# Recognition of the Ribosomal Silencing Factor RsfS by a Minibinder

A surface that mixes oily side chains with acidic groups poses a problem for any binder, which must cover the nonpolar parts without stripping water from charges that it cannot pair. The site studied here, on the ribosomal silencing factor RsfS from Coxiellaceae, was of this kind, and the binder was a helical protein of 75 residues. All structures and binding outcomes described here were computed rather than measured.

Target sequence: MMSNALVKIIINTMRKHDGLRINNFNTTILSTLADYIIICSAVSERHASTLANKIVWQMKQCGTLCFSVEGNAKSGWILIDFLDIIVHIMLPDVRNFYNLEELWSM

Starting binder sequence: MSKALLIKIIAYANKGVPISGFPKDRKDQVEFLAELFKFVGDPEKLEKLKEKIAEKLPDFSDVFEEALKKYKESQ

Backbone model:
Amino acid sequence: MMSNALVKIIINTMRKHDGLRINNFNTTILSTLADYIIICSAVSERHASTLANKIVWQMKQCGTLCFSVEGNAKSGWILIDFLDIIVHIMLPDVRNFYNLEELWSM
Amino acid sequence: MSKALLIKIIAYANKGVPISGFPKDRKDQVEFLAELFKFVGDPEKLEKLKEKIAEKLPDFSDVFEEALKKYKESQ
Repeated sequence: MMSNALVKIIINTMRKHDGLRINNFNTTILSTLADYIIICSAVSERHASTLANKIVWQMKQCGTLCFSVEGNAKSGWILIDFLDIIVHIMLPDVRNFYNLEELWSM
Repeated sequence: MSKALLIKIIAYANKGVPISGFPKDRKDQVEFLAELFKFVGDPEKLEKLKEKIAEKLPDFSDVFEEALKKYKESQ
């Protein structure tokens, strides 16, 4: 499955499970780490965990296993590595502090 | 061990916050980063990232550059 189709599946999963401030970056020129970066906010630790679990499950149904998951809901930052696609799920204060959108738009 | 951890290390360095699981000693940091670079794989991509690190994170740039040199020598 093409990476841009997988990006749409992730975004739809985020929308379905009430992910907030969903943002997508095509970073093939500016980022060495992935072709796509997708970020959303979760309103609580439980919500962040639910989003992560739903995304991993949905991608598995499409034949794509995650390479790794870094962090956890208690830290307020879950990062899912699908190789060509990196997914960030963050509580709002953690997301505002790290400002990853500015970092990755360099 | 993955490029996800490298992403977090860069984000933490950008904000000057301590990084759980990243060594405190400089020599160990260099070796840790050189191992993480294996998960990116492409030295040219890492050179581009190094340039961005030097621009935005000058205090982290020396460790990053030394690790990249070590990674390239091991390929």

In the starting model, the binder's first helix lay across target strands bearing Glu70, Trp77, Leu79 and Asp81, and reached a helical region bearing Phe97, Tyr98, Leu103 and Trp104. Its second and third helices met target Leu33, in a loop. Each mutant was made from the best design so far and compared with it, and every substitution was in the binder.

## 1. F39Q/L46M

The F39Q/L46M change was predicted to be about neutral for binding. Phe39, in the second helix, had rested against target Phe67, whereas glutamine found no lasting partner. Position 46, in the third helix, had none before or after. Binder Ser2 also lost its hydrogen bond to target Ser68, so this edge of the interface seemed to contribute little. The starting design was retained.

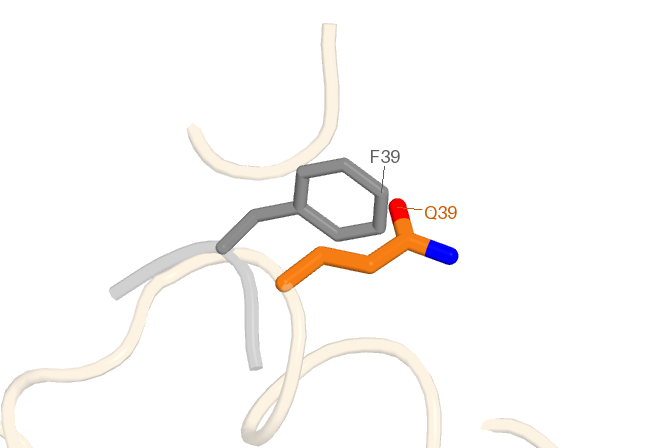
F39Q, with the old binder laid onto the new pose and no target residue near enough to draw; close-ups show old side chains in gray, new ones in orange and target residues in blue. Here and below, any dashes link polar atoms that lie close in one sampled model; some don't hold up in repeat predictions, and the text doesn't count them.

## 2. K8L/I10L/L49K

After K8L/I10L/L49K, predicted affinity fell sharply, and no reliable complex emerged. Lys8, in the first helix, had lain against target Glu70, Trp77 and Leu79 while hydrogen-bonding to the Trp77 backbone, which a leucine side chain cannot do. Ile10 had only grazed target Leu103. In the third helix, a charge replaced Leu49 beside target Leu33. Either reversal of polarity could have been costly.

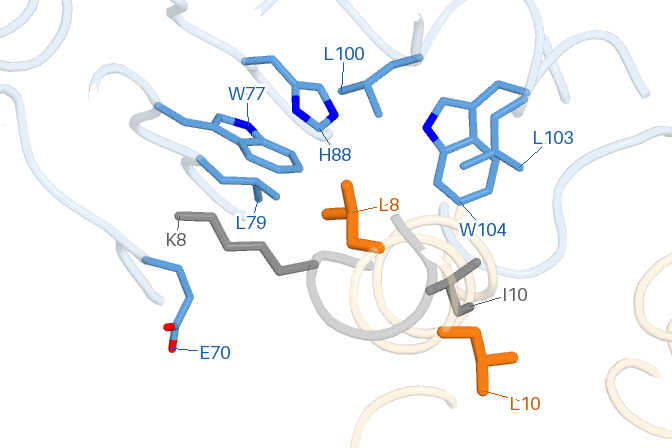
K8L and I10L laid onto the earlier pose, near target Glu70, Trp77, Leu79 and Leu103.

## 3. K3M/A4Q/F39L

The modelled effect of K3M/A4Q/F39L on target engagement was a large reduction, leaving the binder's placement uncertain. Lys3, at the start of the first helix, had hydrogen-bonded to the backbones of target Leu33 and Leu83, beside Asp81. Methionine offered similar length without the amino group. Glutamine may also have crowded the spot where Ala4 met target Glu70 and Leu79, while Leu39 replaced the ring that had touched target Phe67.

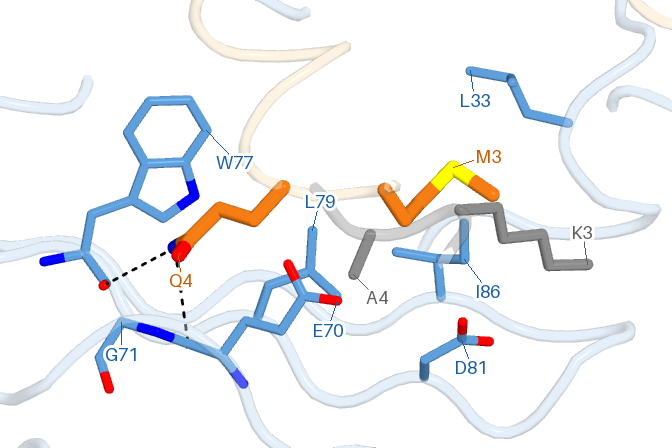
K3M and A4Q near target Leu33, Glu70, Leu79 and Asp81.

## 4. A4S/L5P/K8I

Mutant A4S/L5P/K8I showed a large loss in computed affinity and had no convincing binding mode. All three original residues had touched target Glu70 from the first helix. Serine added polarity near target Leu79, proline removed a backbone hydrogen-bond donor, and isoleucine lacked the amino group of Lys8. Their separate effects could not be resolved.

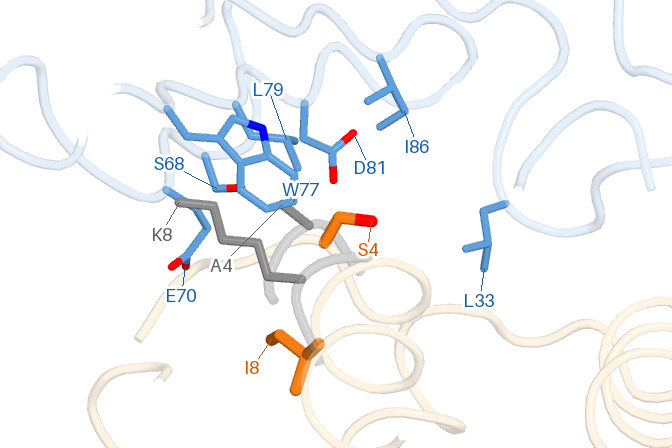
K8I and A4S laid onto the earlier pose, near target Glu70, Trp77 and Leu79.

## 5. I7V/A11D/V40I

The I7V/A11D/V40I change was predicted to hurt binding severely, and the complex could not be modelled with confidence. Ile7 had nestled among target Leu33, Leu79, Ile86 and Trp104, where the shorter valine might leave a gap. One helical turn later, aspartate put a charge where Ala11 had met target Trp77. Ile40 enlarged a second-helix side chain already touching target Leu33.

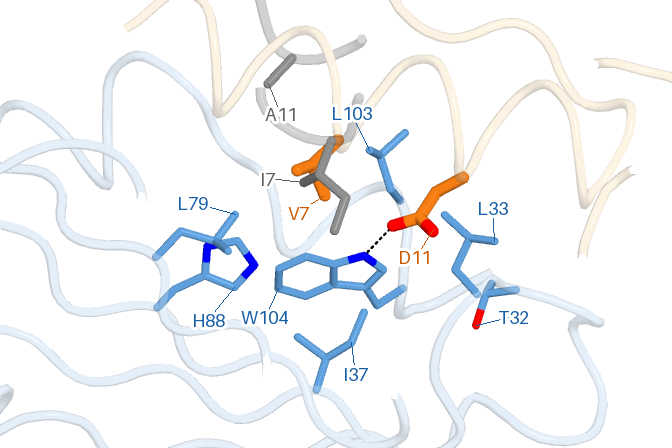
I7V and A11D near target Leu33, Leu79, Leu103 and Trp104.

## 6. A4P/I7V/A11V

Following A4P/I7V/A11V, expected affinity was greatly reduced, with no dependable pose. These positions formed a stripe along the first helix, facing target Leu79 and Trp77. Proline and valine both suit a helix less well than alanine, and Ile7 was again shortened, so the stripe may have lost both its shape and its fit.

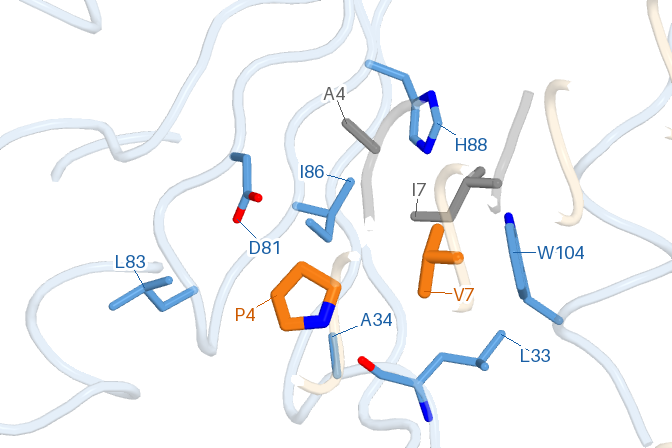
I7V and A4P near target Leu33, Leu83, Ile86 and Trp104.

## 7. A11G/K45F/L46R

With A11G/K45F/L46R, modelled engagement dropped far below that of the best design so far, and no clear arrangement was found. Glycine removed the methyl group that had touched target Trp77 and may have loosened the first helix. In the third helix, Lys45 had merely brushed target Thr32 and Leu46 had no regular partner, although a charge at position 46 might have disturbed the binder's own fold.

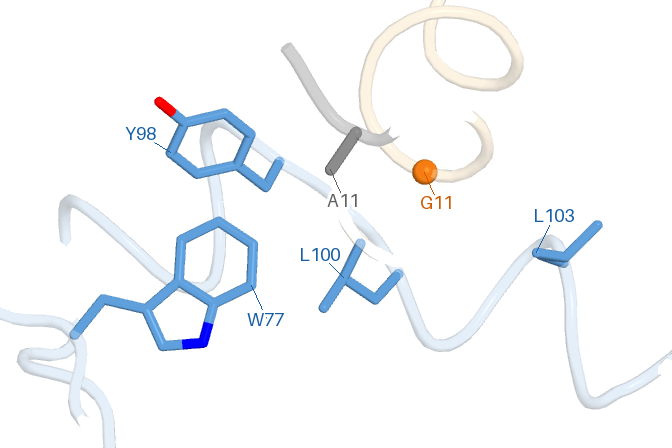
A11G near target Trp77, Tyr98, Leu100 and Leu103.

## 8. K45F/L49V

Mutant K45F/L49V showed a plain loss in predicted affinity. Phe45 spread over target Ile29, Leu30, Thr32 and Leu33, but Val49 no longer reached Leu33 and only skimmed target Ile29. Binder Ile7 lost Leu33 as well. The new aromatic packing apparently did not repay these losses. Because this mutant still docked with Phe45, the preceding result more probably arose from A11G or L46R.

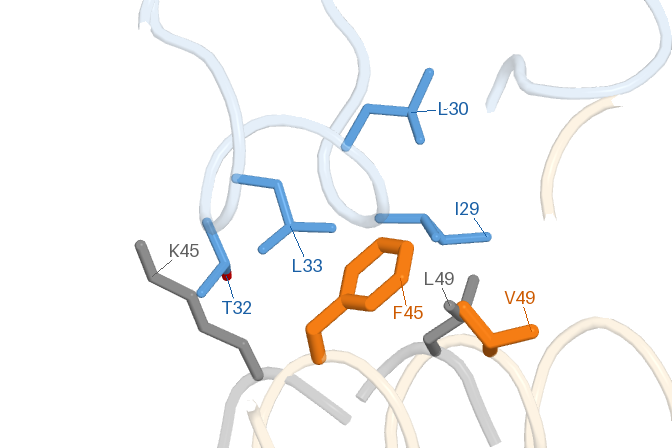
K45F and L49V near target Ile29, Leu30, Thr32 and Leu33.

## 9. A4I/I7F/L49H

The A4I/I7F/L49H change was computed to weaken binding greatly and gave no trustworthy complex. Larger side chains replaced Ala4 and Ile7, which had both lain against target Leu79, and may have held the first helix away from the strands. Histidine also brought a polar ring to the place where Leu49 had met target Leu33.

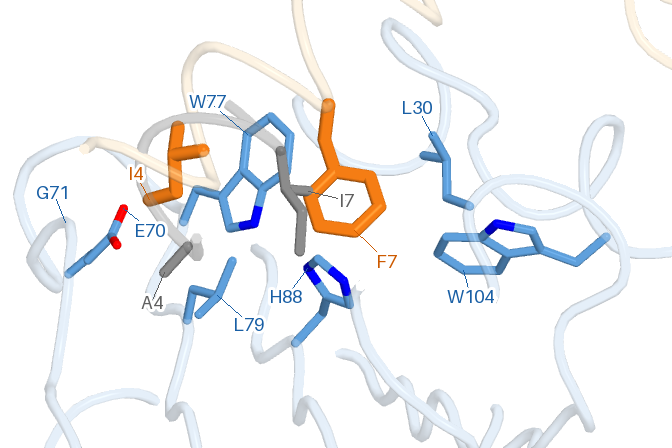
I7F and A4I near target Glu70, Trp77, Leu79 and Trp104.

## 10. K15P

After K15P alone, predicted affinity was far lower and the binder had no well-defined position. Lys15, near the end of the first helix, had lain along target Phe97 and Tyr98 and hydrogen-bonded to the Phe97 backbone. Proline has neither the reach nor the donor group for this, and it may also have distorted the helix.

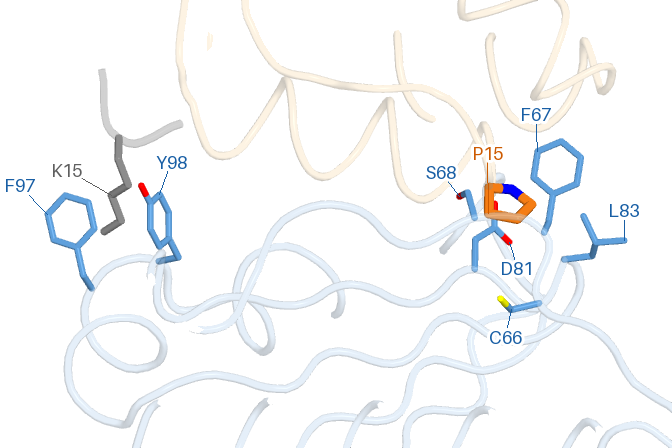
K15P laid onto the earlier pose, with target residues including Phe97 and Tyr98.

## 11. A11V/K56R

The computed effect of A11V/K56R on engagement was a clear reduction. Val11 kept target Trp77 and added Tyr98, Leu100 and Leu103. Arg56, in the third helix, kept target Met106 and formed a salt bridge with Glu102. Only the contact of binder Phe39 with target Phe67 disappeared, so the contacts did not readily explain the decline. The branched valine may have strained the helix.

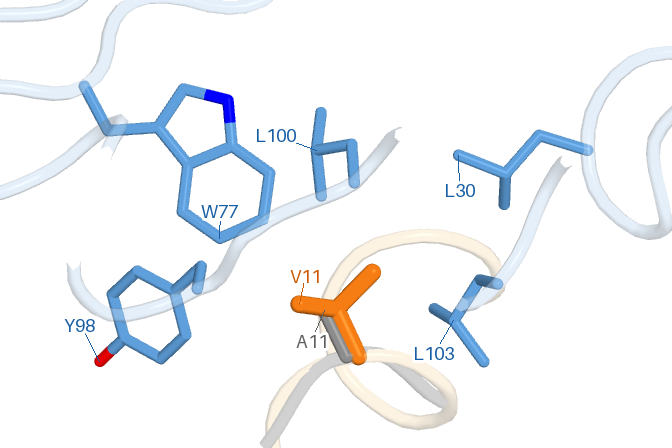
A11V near target Trp77, Tyr98, Leu100 and Leu103.

## 12. K15P/F39K/K70E

Mutant K15P/F39K/K70E suffered a large loss in modelled affinity, with no credible pose. Lys39 replaced the ring that had met target Phe67, and binder position 70, in the fourth helix, had had no lasting target contact. K15P had produced a similar result by itself, so it was probably sufficient here.

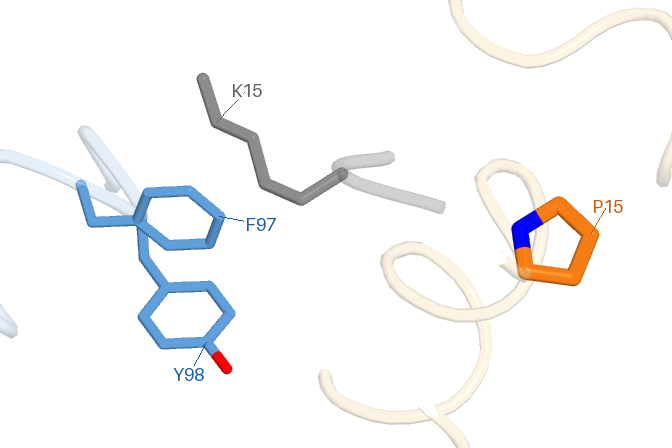
K15P laid onto the earlier pose, beside target Phe97 and Tyr98.

## 13. K3R/I19P

The K3R/I19P change was predicted to help binding. Arg3 preserved the hydrogen bonds to the backbones of target Leu33 and Leu83 and formed a salt bridge with Asp81, a setting suited to a guanidinium group with several donors. Pro19, like the isoleucine before it, stayed off the target but may have stiffened its loop. Binder Lys48 gained target Thr32, while contacts with target Phe67 and Ser68 lapsed. Neither substitution could be credited alone, and both were carried forward.

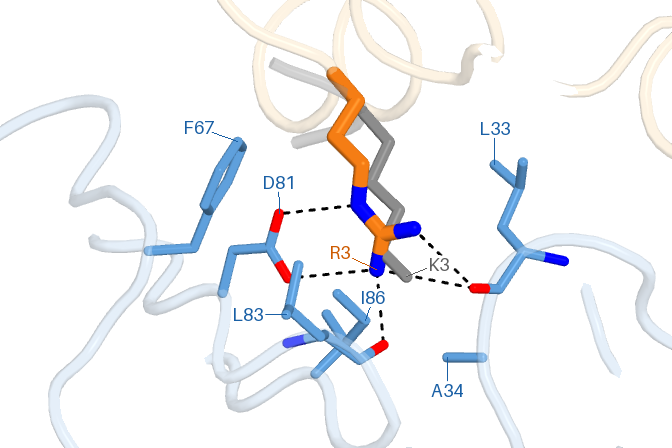
K3R near target Leu33, Asp81 and Leu83.

## 14. L5I/K8Y

Following L5I/K8Y, expected affinity fell steeply and the docking became unreliable. Isoleucine introduced branching near the backbone where Leu5 had touched target Glu70. Tyrosine replaced the flexible, positive Lys8 with a rigid, neutral ring beside target Glu70 and Trp77. Every mutant lacking Lys8 had fared similarly, which suggested a need for lysine, although it was never replaced alone.

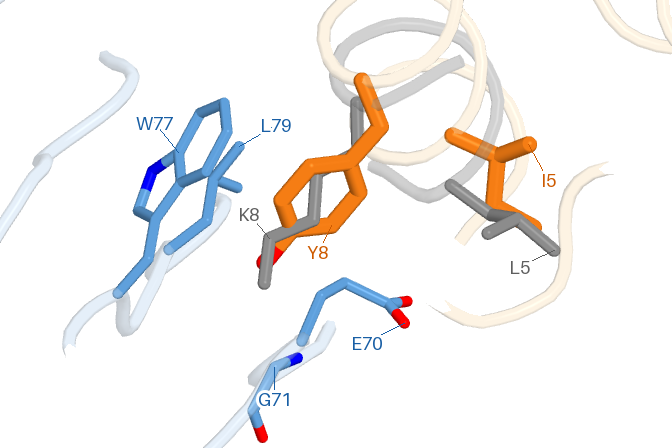
K8Y and L5I near target Glu70, Gly71, Trp77 and Leu79.

## 15. N14W

The modelled effect of N14W on engagement was a large improvement. Asn14, late in the first helix, had touched only target Leu103. Tryptophan lay against both Glu102 and Leu103 and hydrogen-bonded to the backbone of target Tyr98. The indole probably suited this spot because it combines a broad nonpolar face with a donor. Binder Val17 also gained Tyr98, and binder Lys52 and Lys56 bonded to the backbones of target Ser105 and Glu102, respectively. This mutant became the best design so far.

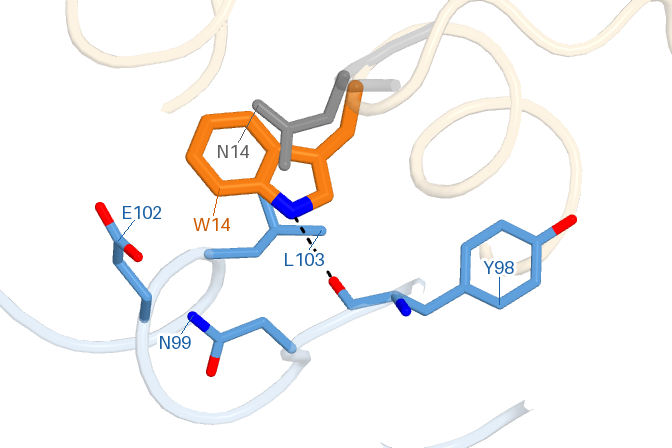
N14W near target Tyr98, Asn99, Glu102 and Leu103.

## 16. A13K/K52R/L57V

Mutant A13K/K52R/L57V showed a gain in predicted affinity. In the third helix, Arg52 kept the hydrogen bond to the target Ser105 backbone, added one to that of Leu103, and rested against Trp104. Position 13 remained off the target, and position 57, in a loop, still only grazed Leu103. Binder Lys8 and Lys48 gained hydrogen bonds at target Glu70 and Ser31, respectively. Arg52 was the likeliest contributor, though it was not tested alone, and all three substitutions were kept.

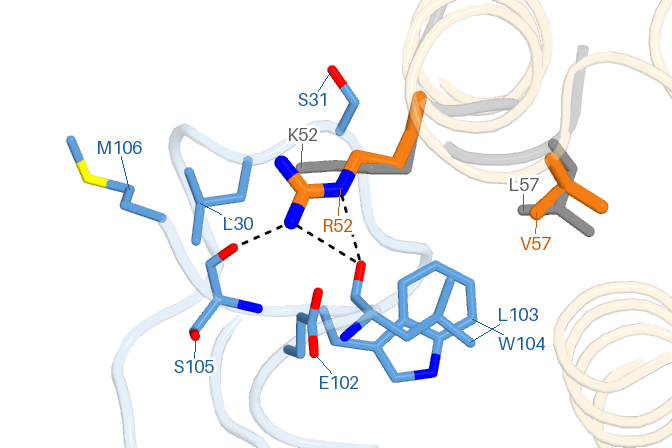
K52R and L57V near target Leu103, Trp104, Ser105 and Met106.

## 17. R3K/Y12R/W14N

The R3K/Y12R/W14N change was predicted to impair binding greatly. Lys3 still made the salt bridge with target Asp81, so that interaction did not require arginine. Arg12, in the first helix, kept target Tyr98 but lost the contact that Tyr12 had made with Trp77. Asn14 retained only target Leu103, giving up Glu102 and the bond to the Tyr98 backbone. Given the effect of N14W alone, its reversal probably explained much of the decline.

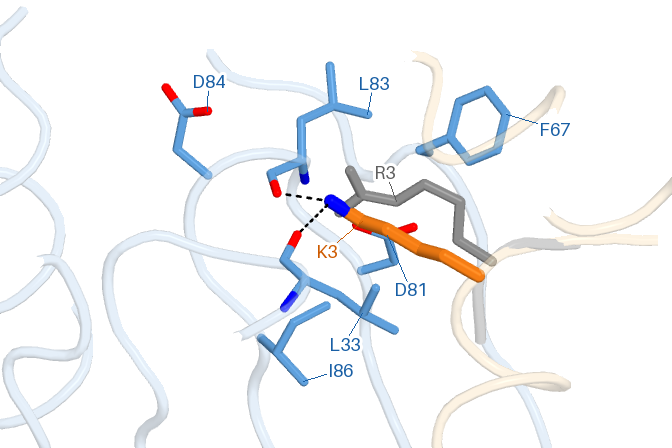
R3K near target Leu33, Asp81 and Leu83.

## 18. K48Y/L49D/R52E

After K48Y/L49D/R52E, computed affinity was far lower, and no settled complex was obtained. In the third helix, tyrosine replaced Lys48 beside target Ser31, and aspartate put a charge where Leu49 had met target Leu33 and Trp104. Glutamate could not donate the hydrogen bonds that Arg52 had made to the target backbone. Both acids appeared poorly matched to their surroundings.

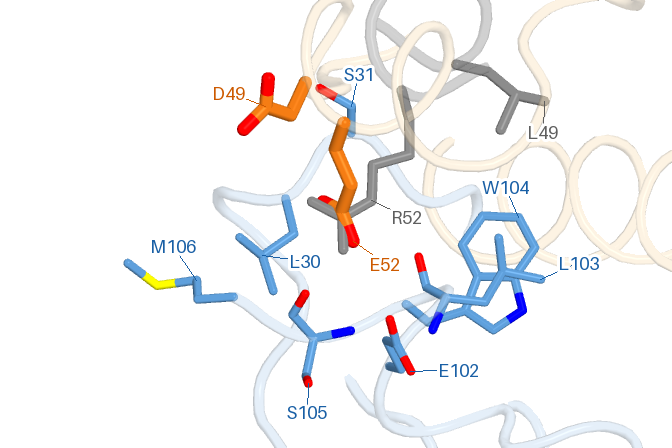
R52E and L49D laid onto the earlier pose, near target Ser31, Leu103, Trp104 and Ser105.

## 19. L49Q

The predicted effect of L49Q on engagement was a large reduction. Glutamine still touched target Trp104 but lost Leu33. This single substitution suggested that the position needed a nonpolar side chain long enough to reach both, in keeping with the earlier mutants carrying lysine, valine, histidine or aspartate there.

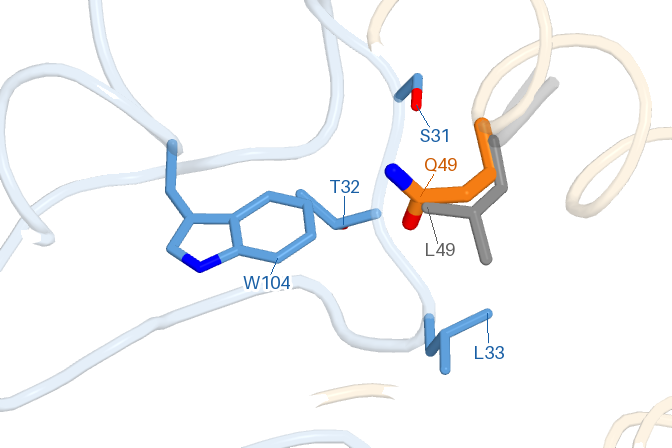
L49Q near target Ser31, Thr32, Leu33 and Trp104.

## What the site asked of a binder

The best design overall was mutant 16, which carried K3R/A13K/N14W/I19P/K52R/L57V. It had a confidently modelled interface and was predicted to bind far better than the starting design.

Final binder sequence: MSRALLIKIIAYKWKGVPPSGFPKDRKDQVEFLAELFKFVGDPEKLEKLKERIAEKVPDFSDVFEEALKKYKESQ

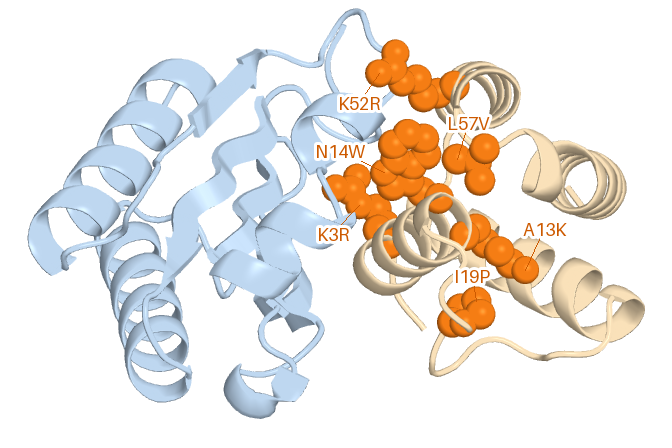
The final complex, with the target in pale blue, the binder in pale orange and the side chains that differ from the start as orange spheres.

The predictions favored an interface carried by the binder's first and third helices. Single substitutions gave the firmest evidence, supporting tryptophan at position 14 against target Glu102 and Leu103, leucine at 49 against target Leu33 and Trp104, and lysine over proline at 15 beside target Phe97 and Tyr98.

Combined substitutions suggested keeping alanine at positions 4 and 11 and isoleucine at 7, over the target's nonpolar strand residues, with Tyr12 against target Trp77 and Tyr98. They also favored long, basic side chains that could donate hydrogen bonds to the target backbone: Arg3 beside target Asp81, Lys8 beside target Glu70, and Arg52 beside target Leu103 and Ser105. Contact with target Phe67 appeared dispensable.

The predictions disfavored proline or glycine in the contacting face of the first helix, extra bulk at positions 4, 7 and 11, shorter side chains at 7 and 49, and polar or charged groups in place of Leu49. Added contact was no guarantee of better predicted affinity, and the favored side chains were those whose size and polarity matched the surface beneath them.